Scientist: The target is a polymorphic toxin type 46 domain-containing protein from Pseudomonas aeruginosa.

Target sequence: NAPGKNLWQYQSPGAPQGNWYTLSPRVQPTELGINPMGTNRAANTIEPKVLNSYRTTQKVEVLRSTAAPTDDFWSVKGQSYPAKGGAQQLFSNEKGSFGLLPREGS

Starting nanobody, numbered sequentially like the target: QVQLQESGGGLVQPGGSLRLSCAASGSVSSIDNTGWYRQAPGKQRELVAAILSDDDILYADSVKGRFTISRDNAKNTVYLQMNSLKPEDTAVYYCTAYSDLFNAQYWGQGTQVTVSS

In silico complex, binder last:
């Protein structure tokens, strides 16, 4: 995709950037096959995943697919979450081609 | 892609032991999280044990102290050692693996464990 494209990614609080993005901030985590809750390892707490906004800084090639359902046993230890899938998702391993945008209200 | 094949299920008396195996094939280096679920008739599928990508090991409260999950990376196989089996452990046991690279969760076809007098 071309430079200047906005993409979004759900991440556990404090987690590093992953490889999977969505084209809309309104897609819900369960539609992406992920648990809406995550583990904040620094605070040792269970918190909602954060929706981070990214902007492409150069042309980035992505693979588009439909998210599969999961039983997410890894986002919150000891708590399995049956996520539905069904939303479009984008894959890129070119993390350096995305600039993290500031969160609203900060 | 990842394929998972369970083995080791069967009929056992209460107090007995079984060892389940889950052999992974295909893109096995892509597996980040792996574990075992079980489903008894009329019940929802539940997590039994897991090994996470940070090597943390999790157990359901109902199996702690009786079940042990382990992994042999050379054989791409995950094991569930089940000791002190009870009738309430009767279920179909499913091996599962998640790959962040493929954003996909894979399942075996299941193996029946029956604990009965």
């Amino acid at each position: 995709n071309a430079p200047g494209k906005n993409l979004w990614q759900y991440q556990s609080p404090g987690a590093p950037q992953g490889n999977w993005y969505t084209l809309s901030p309104r897609v819900q985590p369960t539609e992406l096959g992920i648990n809406p809750m995550g583990t904040n390892r620094a605070a040792n707490t269970i918190e909602p995943k954060v929706l981070n906004s990214y902007r492409t800084t150069q042309k980035v090639e992505v693979l588009r697919s439909t998210a599969a359902p999961t039983d997410d046993f890894w986002s919150v230890k000891g708590q399995s979450y049956p996520a539905k899938g069904g939303a479009q998702q984008l894959f890129s391993n070119e993390k350096g081609s995305f600039g993290l945008l500031p969160r609203e209200g900060s | 892609q990842v394929q998972l094949q369970e083995s080791g299920g069967g009929l056992v008396q209460p107090g007995g032991s079984l060892r389940l195996s889950c052999a992974a094939s295909g893109s096995v280096s892509s597996i980040d999280n792996t574990g075992w679920y079980r489903q008894a008739p009329g019940k929802q599928r539940e997590l039994v044990a897991a090994i996470l990508s940070d090597d943390d090991i999790l157990y359901a409260d109902s199996v702690k102290g009786r079940f042990t999950i382990s992994r042999d990376n050379a054989k791409n196989t995950v094991y569930l050692q089940m000791n002190s089996l009870k009738p309430e452990d009767t279920a179909v046991y499913y091996c599962t693996a998640y790959s962040d690279l493929f954003n996909a969760q894979y399942w075996g076809q299941g193996t029946q464990v029956t604990v009965s007098s």

Colleague: All structures here are computer models, and the binding effects are predicted from them rather than measured.

Scientist: The binder's Gln105, in CDR3, lies against the target's Thr70, Asp71 and Trp74 and hydrogen-bonds to the Asp71 backbone. Would you expect Gln105→Leu to loosen the binder's hold?

Colleague: Yes, the predicted hold is much looser, and no reliable bound arrangement emerges. Leucine is similar in size but has no amide, so the missing hydrogen bond is a plausible cause. The starting design remains the baseline.

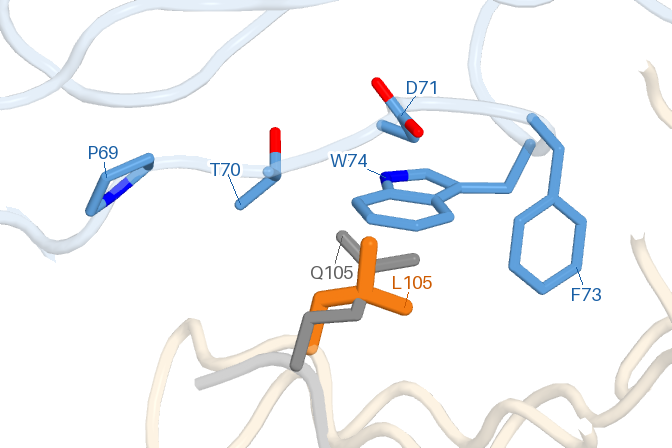
Gln105→Leu overlaid on the baseline pose near target Thr70, Asp71 and Trp74, with the old side chain gray, the new one orange and target residues blue. In every panel, a dashed line is a polar contact in that particular model; the text goes by what most predictions agree on, which may be fewer bonds.

Scientist: Leu101, also in CDR3, rests on the target's Phe91. After Leu101→Val, is binding more or less avid?

Colleague: Apparently neither; predicted binding is about the same, so leucine stays. The shorter valine loses Phe91 and only grazes the target's Trp20, suggesting that the Phe91 contact contributes little.

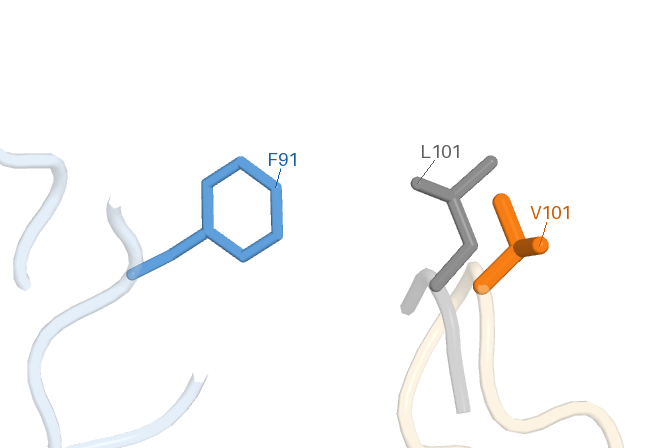
Leu101→Val beside target Phe91.

Scientist: Its neighbour Phe102 just brushes the target's Trp20. Would you label Phe102→Leu a gain, a loss or neutral?

Colleague: Neutral in the prediction, and not adopted. Leucine makes the same glancing contact, so the aromatic ring seems dispensable.

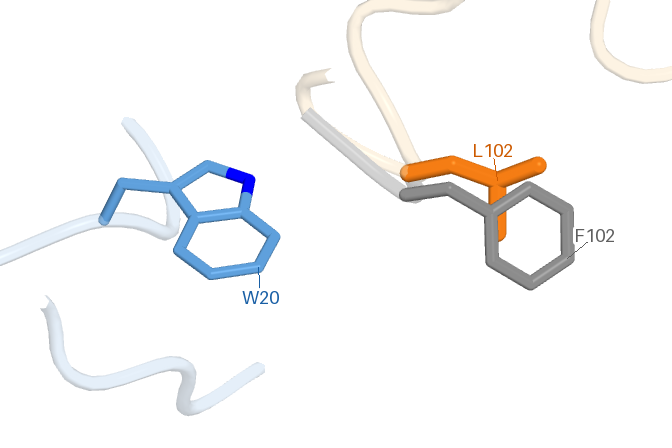
Phe102→Leu beside target Trp20.

Scientist: In CDR2, Ala50 touches the target's Phe73. In CDR3, Tyr98 meets target Trp74, while Asn103 contacts target Trp20 and Gln89, hydrogen-bonding to the latter. How would you characterise Ala50→Phe + Tyr98→Gly + Asn103→Ile?

Colleague: Very unfavourable: predicted binding suffers badly, and the complex cannot be modelled with confidence. Phenylalanine may crowd Phe73, glycine removes a ring from beside Trp74, and isoleucine's side chain cannot hydrogen-bond. Any of these could be responsible, and none is kept.

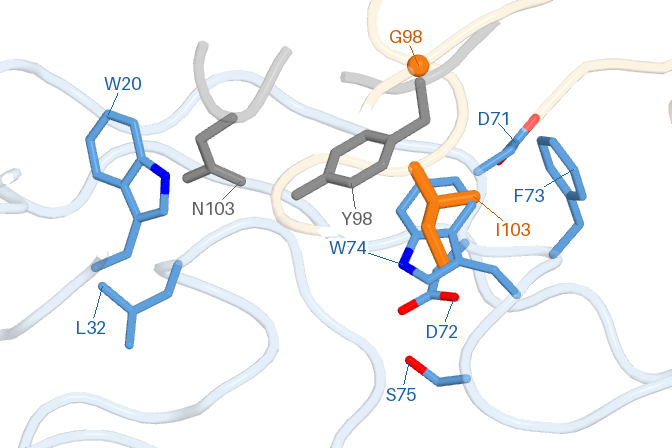
Asn103→Ile and Tyr98→Gly overlaid on the baseline pose near target Trp20, Phe73 and Trp74.

Scientist: In CDR2, Asp54 forms a salt bridge with the target's Lys77, and Leu58 leans on that lysine. Asn103 still bonds to target Gln89. Should Asp54→Asn + Leu58→Gln + Asn103→Asp loosen the hold?

Colleague: Yes, greatly, according to the model, which finds no dependable pose. The mutant removes a negative charge near Lys77 and adds one by the target's Trp20. Either might hurt, as might the glutamine, and their effects cannot be separated. The baseline stands.

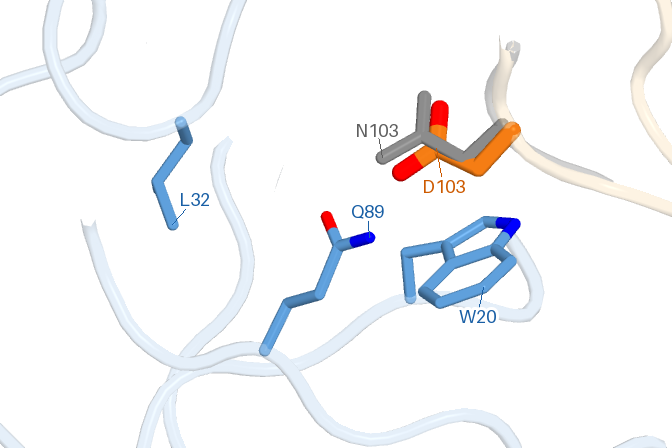
Asn103→Asp overlaid on the baseline pose near target Trp20, Leu32 and Gln89.

Scientist: In CDR1, Asn33 sits against the target's Phe73 and Trp74, and Thr34 skims Phe73. Gln105 has its bond to the target's Asp71 backbone. With Asn33→Leu + Thr34→Gly + Gln105→Gly, is binding more or less avid?

Colleague: Far less avid, the prediction says, with the binder's placement uncertain, so these are dropped. Losing the Gln105 amide again may be enough, although the CDR1 substitutions could also disturb the fit around the target's rings.

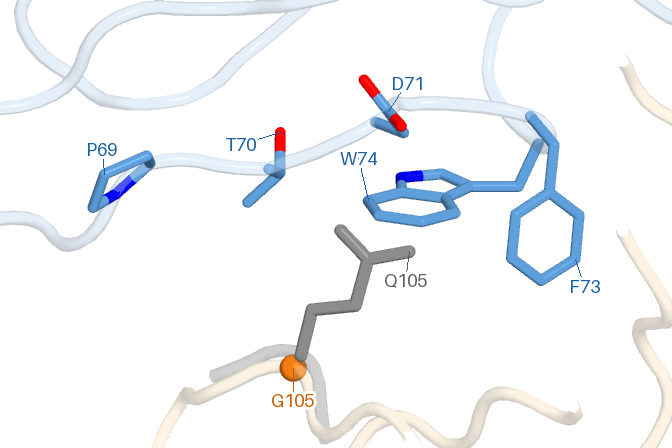
Gln105→Gly overlaid on the baseline pose near target Thr70, Asp71 and Trp74.

Scientist: The binder's Thr34 and Gly35 both lie at the edge of target Phe73, and Leu58 contacts target Lys77. Is Thr34→Ser + Gly35→Asp + Leu58→Ala a gain, a loss or neutral?

Colleague: A large predicted loss, without a trustworthy pose, and the baseline is unchanged. Aspartate may force bulk and charge into a tight spot near Phe73, and alanine offers Lys77 less surface, but neither is tested alone.

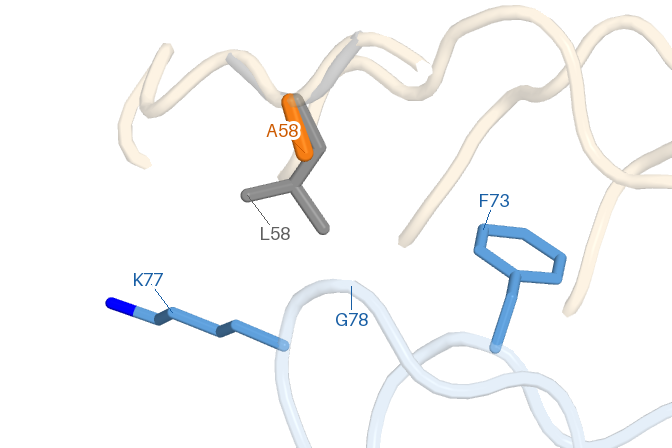
Leu58→Ala overlaid on the baseline pose near target Phe73, Lys77 and Gly78.

Scientist: Take that same CDR2 leucine against the target's Lys77. What is the effect of Leu58→Asp by itself?

Colleague: Favourable: predicted binding improves, and this mutant becomes the baseline. Asp58 still lies along Lys77 and adds a hydrogen bond to the target's Gly78 backbone, though the binder's Leu52 and Asp56 stop packing on Lys77. The new bond probably helps, and a carboxylate should suit the lysine's surroundings, even though Asp58 forms no salt bridge.

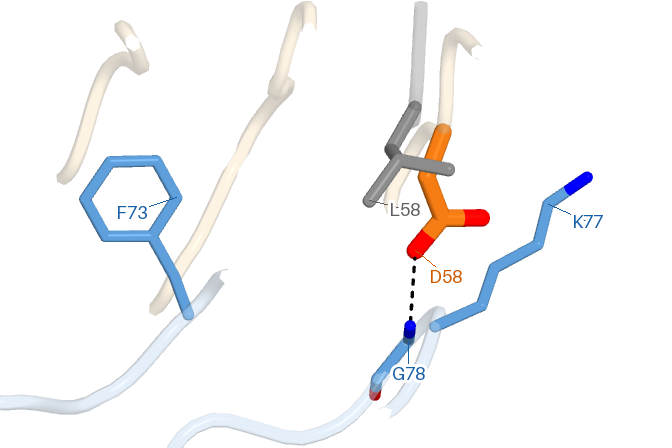
Leu58→Asp near target Phe73, Lys77 and Gly78.

Scientist: In this baseline, Asn103 rests on the target's Trp20 and hydrogen-bonds to its Gln89. Would you expect Asn103→Arg to loosen the hold?

Colleague: No, it tightens the predicted hold greatly, and is carried forward. Arg103 keeps the hydrogen bond and packs against both Trp20 and Gln89. In CDR2, Asp56 settles back against target Lys77, and the Ile57 backbone bonds to that lysine. Arginine probably fits because it combines reach, hydrogen-bond donors and a flat, positive tip suited to an aromatic neighbour.

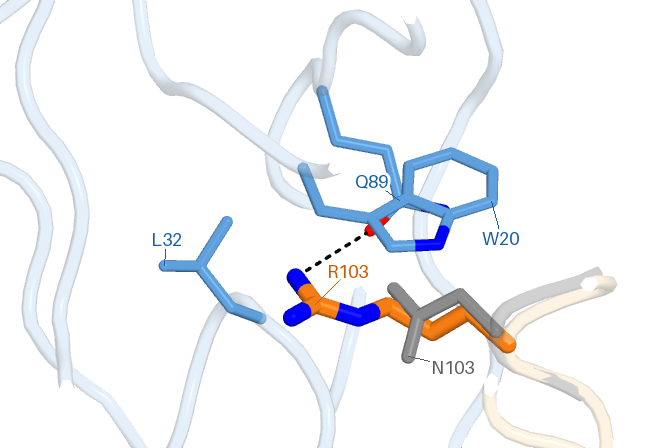
Asn103→Arg near target Trp20, Leu32 and Gln89.

Scientist: Back to CDR3's Phe102, still hardly touching target Trp20. Does Phe102→Gln make binding more or less avid?

Colleague: Neither, it seems; the prediction barely moves, so the baseline stays. Glutamine also just grazes Trp20. Elsewhere, the binder's Asp56 gains a salt bridge to target Arg41, while Ile57 loses its bond to target Lys77. Position 102 appears to tolerate polar and greasy side chains alike.

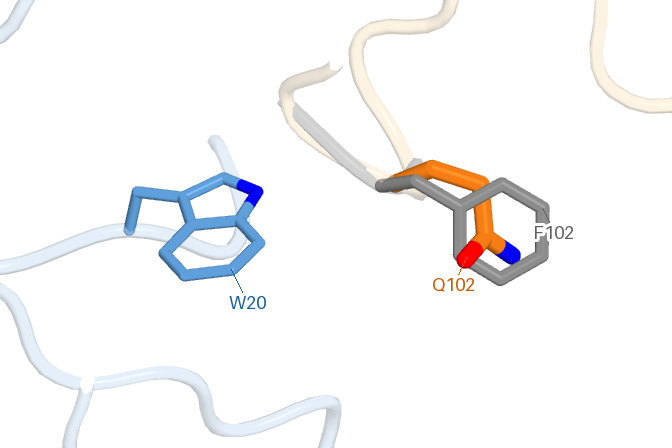
Phe102→Gln beside target Trp20.

Scientist: Asp100, in CDR3, hydrogen-bonds through its backbone to the target's Trp20. Gain, loss or neutral for Asp100→Asn?

Colleague: Neutral, as computed, and not kept. Asn100 makes the same bond, and the binder's Leu101 adds a backbone bond to Trp20 without evident benefit. Because the contact uses the main chain, the side chain's charge probably matters little.

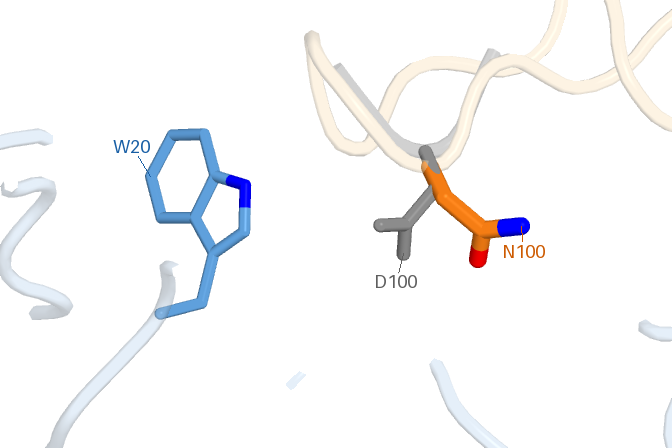
Asp100→Asn beside target Trp20.

Scientist: The binder's Arg103 lies on target Trp20 and Gln89 and bonds to the glutamine. How would you characterise Arg103→Leu?

Colleague: Strongly unfavourable for predicted binding, so arginine stays. Leucine still touches Trp20 but loses Gln89, hydrogen bond included. Hydrophobic contact with the tryptophan seems insufficient by itself.

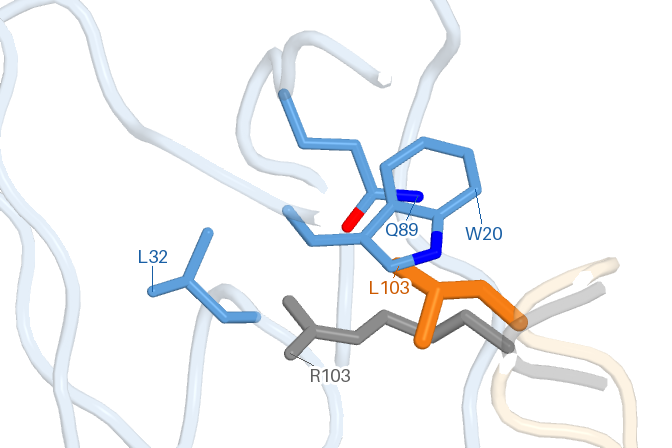
Arg103→Leu near target Trp20, Leu32 and Gln89.

Scientist: Returning to Leu101 on the target's Phe91, would Leu101→Phe loosen the hold?

Colleague: No, the modelled hold is essentially unchanged, and leucine is retained. The new ring rests on Phe91 too. With both smaller and larger hydrophobic residues making little difference, this looks like a forgiving edge of the interface.

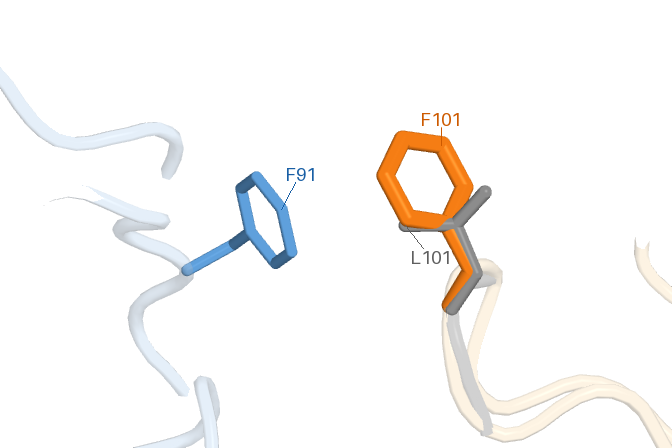
Leu101→Phe beside target Phe91.

Scientist: In CDR3, Tyr98 now contacts target Phe73 and Trp74, Asp100 has its backbone bond to target Trp20, and Phe102 brushes that tryptophan. After Tyr98→His + Asp100→Glu + Phe102→Gln, is binding more or less avid?

Colleague: More avid, the model suggests, and all three enter the baseline. Each new residue keeps its predecessor's contacts. Elsewhere in the binder, Leu52 regains target Lys77, Gln105 packs on Trp74 and the Leu101 backbone bonds to Trp20, while Ile57 loses its bond to Lys77. The loop may seat better with a smaller ring at 98, but that is unproven. Phe102→Gln was neutral alone, and the other two are not separated.

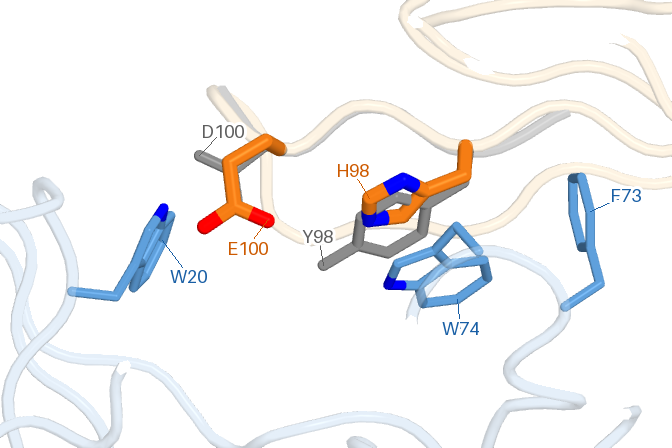
Tyr98→His and Asp100→Glu near target Trp20, Phe73 and Trp74.

Scientist: The binder's Gly35 skims target Phe73, Asp56 packs and forms a salt bridge with target Lys77, and His98 sits against target Phe73 and Trp74. Which label fits Gly35→Ser + Asp56→Gly + His98→Gln: gain, loss or neutral?

Colleague: Loss, and a large one in the prediction, which gives no convincing pose. The mutant gives up a salt bridge and a ring while adding bulk near Phe73. The blame could lie with any of them, and none goes forward.

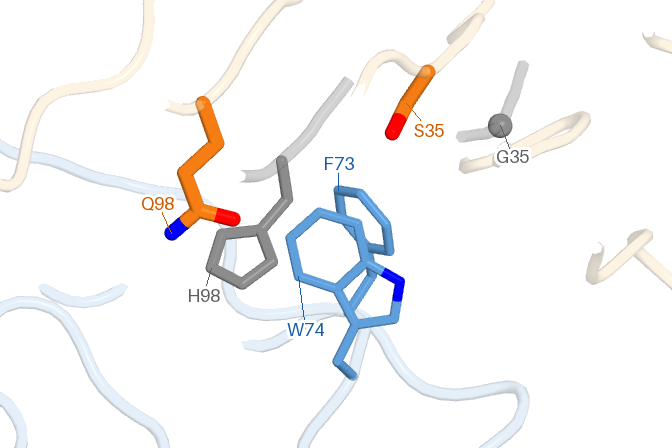
His98→Gln and Gly35→Ser near target Phe73 and Trp74.

Scientist: Arg103 still spans the target's Trp20 and Gln89, with its hydrogen bond to Gln89. What is the effect of Arg103→Phe?

Colleague: Unfavourable: computed binding suffers severely, and arginine remains. Phenylalanine packs on both residues and even reaches target Ile34, yet the hydrogen bond is gone. As with leucine, nonpolar contact apparently cannot replace arginine's charged, hydrogen-bonding tip.

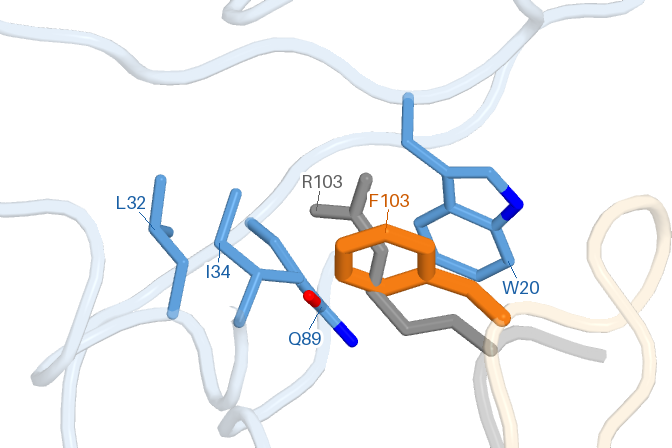
Arg103→Phe near target Trp20, Leu32, Ile34 and Gln89.

Scientist: Ile57, in CDR2, has only a slight contact with the target's Lys77. Would you expect Ile57→Thr to loosen the hold?

Colleague: No, the predicted hold is about the same, and the baseline is kept. Threonine is just as marginal to Lys77, and the binder's Leu52 slips off that lysine at no clear cost. The side chain at 57 probably does little at the interface.

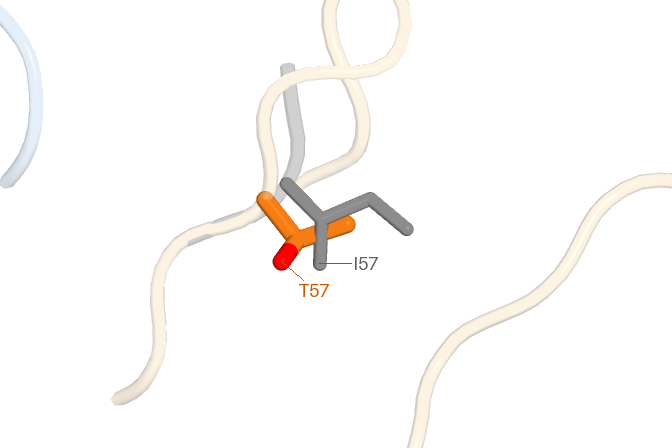
Ile57→Thr, with no target residue close enough to be drawn.

Scientist: The binder's Thr34 grazes target Phe73, Asp56 has its salt bridge to target Lys77, and Arg103 contacts target Trp20 and Gln89. With Thr34→Ser + Asp56→Thr + Arg103→Gln, is binding more or less avid?

Colleague: Less avid by prediction, so the mutant is set aside. Ser34 still grazes Phe73. Thr56 touches Lys77 without the salt bridge, and the binder's Leu52 leaves that lysine. Gln103 keeps Trp20 and the hydrogen bond but no longer packs on Gln89. The lost charge pair and the shorter, neutral residue at 103 may both contribute.

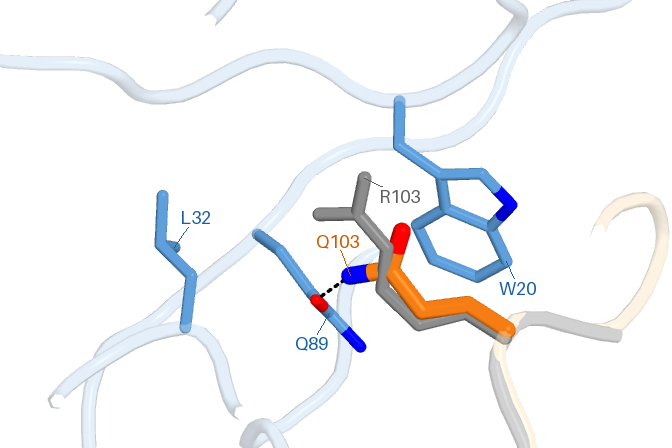
Arg103→Gln near target Trp20, Leu32 and Gln89.

Scientist: Which design comes out best overall?

Colleague: The one carrying Leu58→Asp + Tyr98→His + Asp100→Glu + Phe102→Gln + Asn103→Arg. Its interface is modelled with confidence, and it is predicted to bind far better than the starting nanobody.

Final sequence: QVQLQESGGGLVQPGGSLRLSCAASGSVSSIDNTGWYRQAPGKQRELVAAILSDDDIDYADSVKGRFTISRDNAKNTVYLQMNSLKPEDTAVYYCTAHSELQRAQYWGQGTQVTVSS

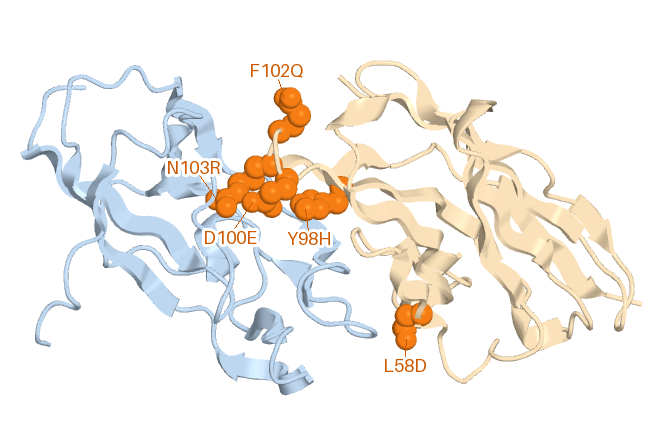
The final complex, with the target pale blue, the binder pale orange and side chains that differ from the start shown as orange spheres.

Scientist: So what does this target want from a binder?

Colleague: At the target's Trp20 and Gln89, the predictions favour arginine at binder position 103, a long, positive side chain that both packs and hydrogen-bonds. Around the target's Lys77 and Gly78 they favour an acidic CDR2: Asp58 bonds to the Gly78 backbone, Asp56 pairs with Lys77, and Asp54 ends up paired with target Arg41. At the target's Asp71 backbone, they favour keeping the Gln105 amide.

The target's Phe73 is enclosed by the binder's Asn33, Tyr37, Leu47, Ala50, Leu52, Thr96 and His98, several of which also meet target Trp74. Framework residues Tyr37, Arg45 and Trp107 engage target Asp71, with Arg45 supplying a salt bridge, though these are never varied. Binder positions 57, 100, 101 and 102 tolerate the substitutions tried.

The predictions argue most clearly against hydrophobic replacements at 103 and leucine at 105. Adding bulk at 35 or 50, removing the ring at 98 and stripping acids from CDR2 also look risky, but that evidence comes only from combined substitutions.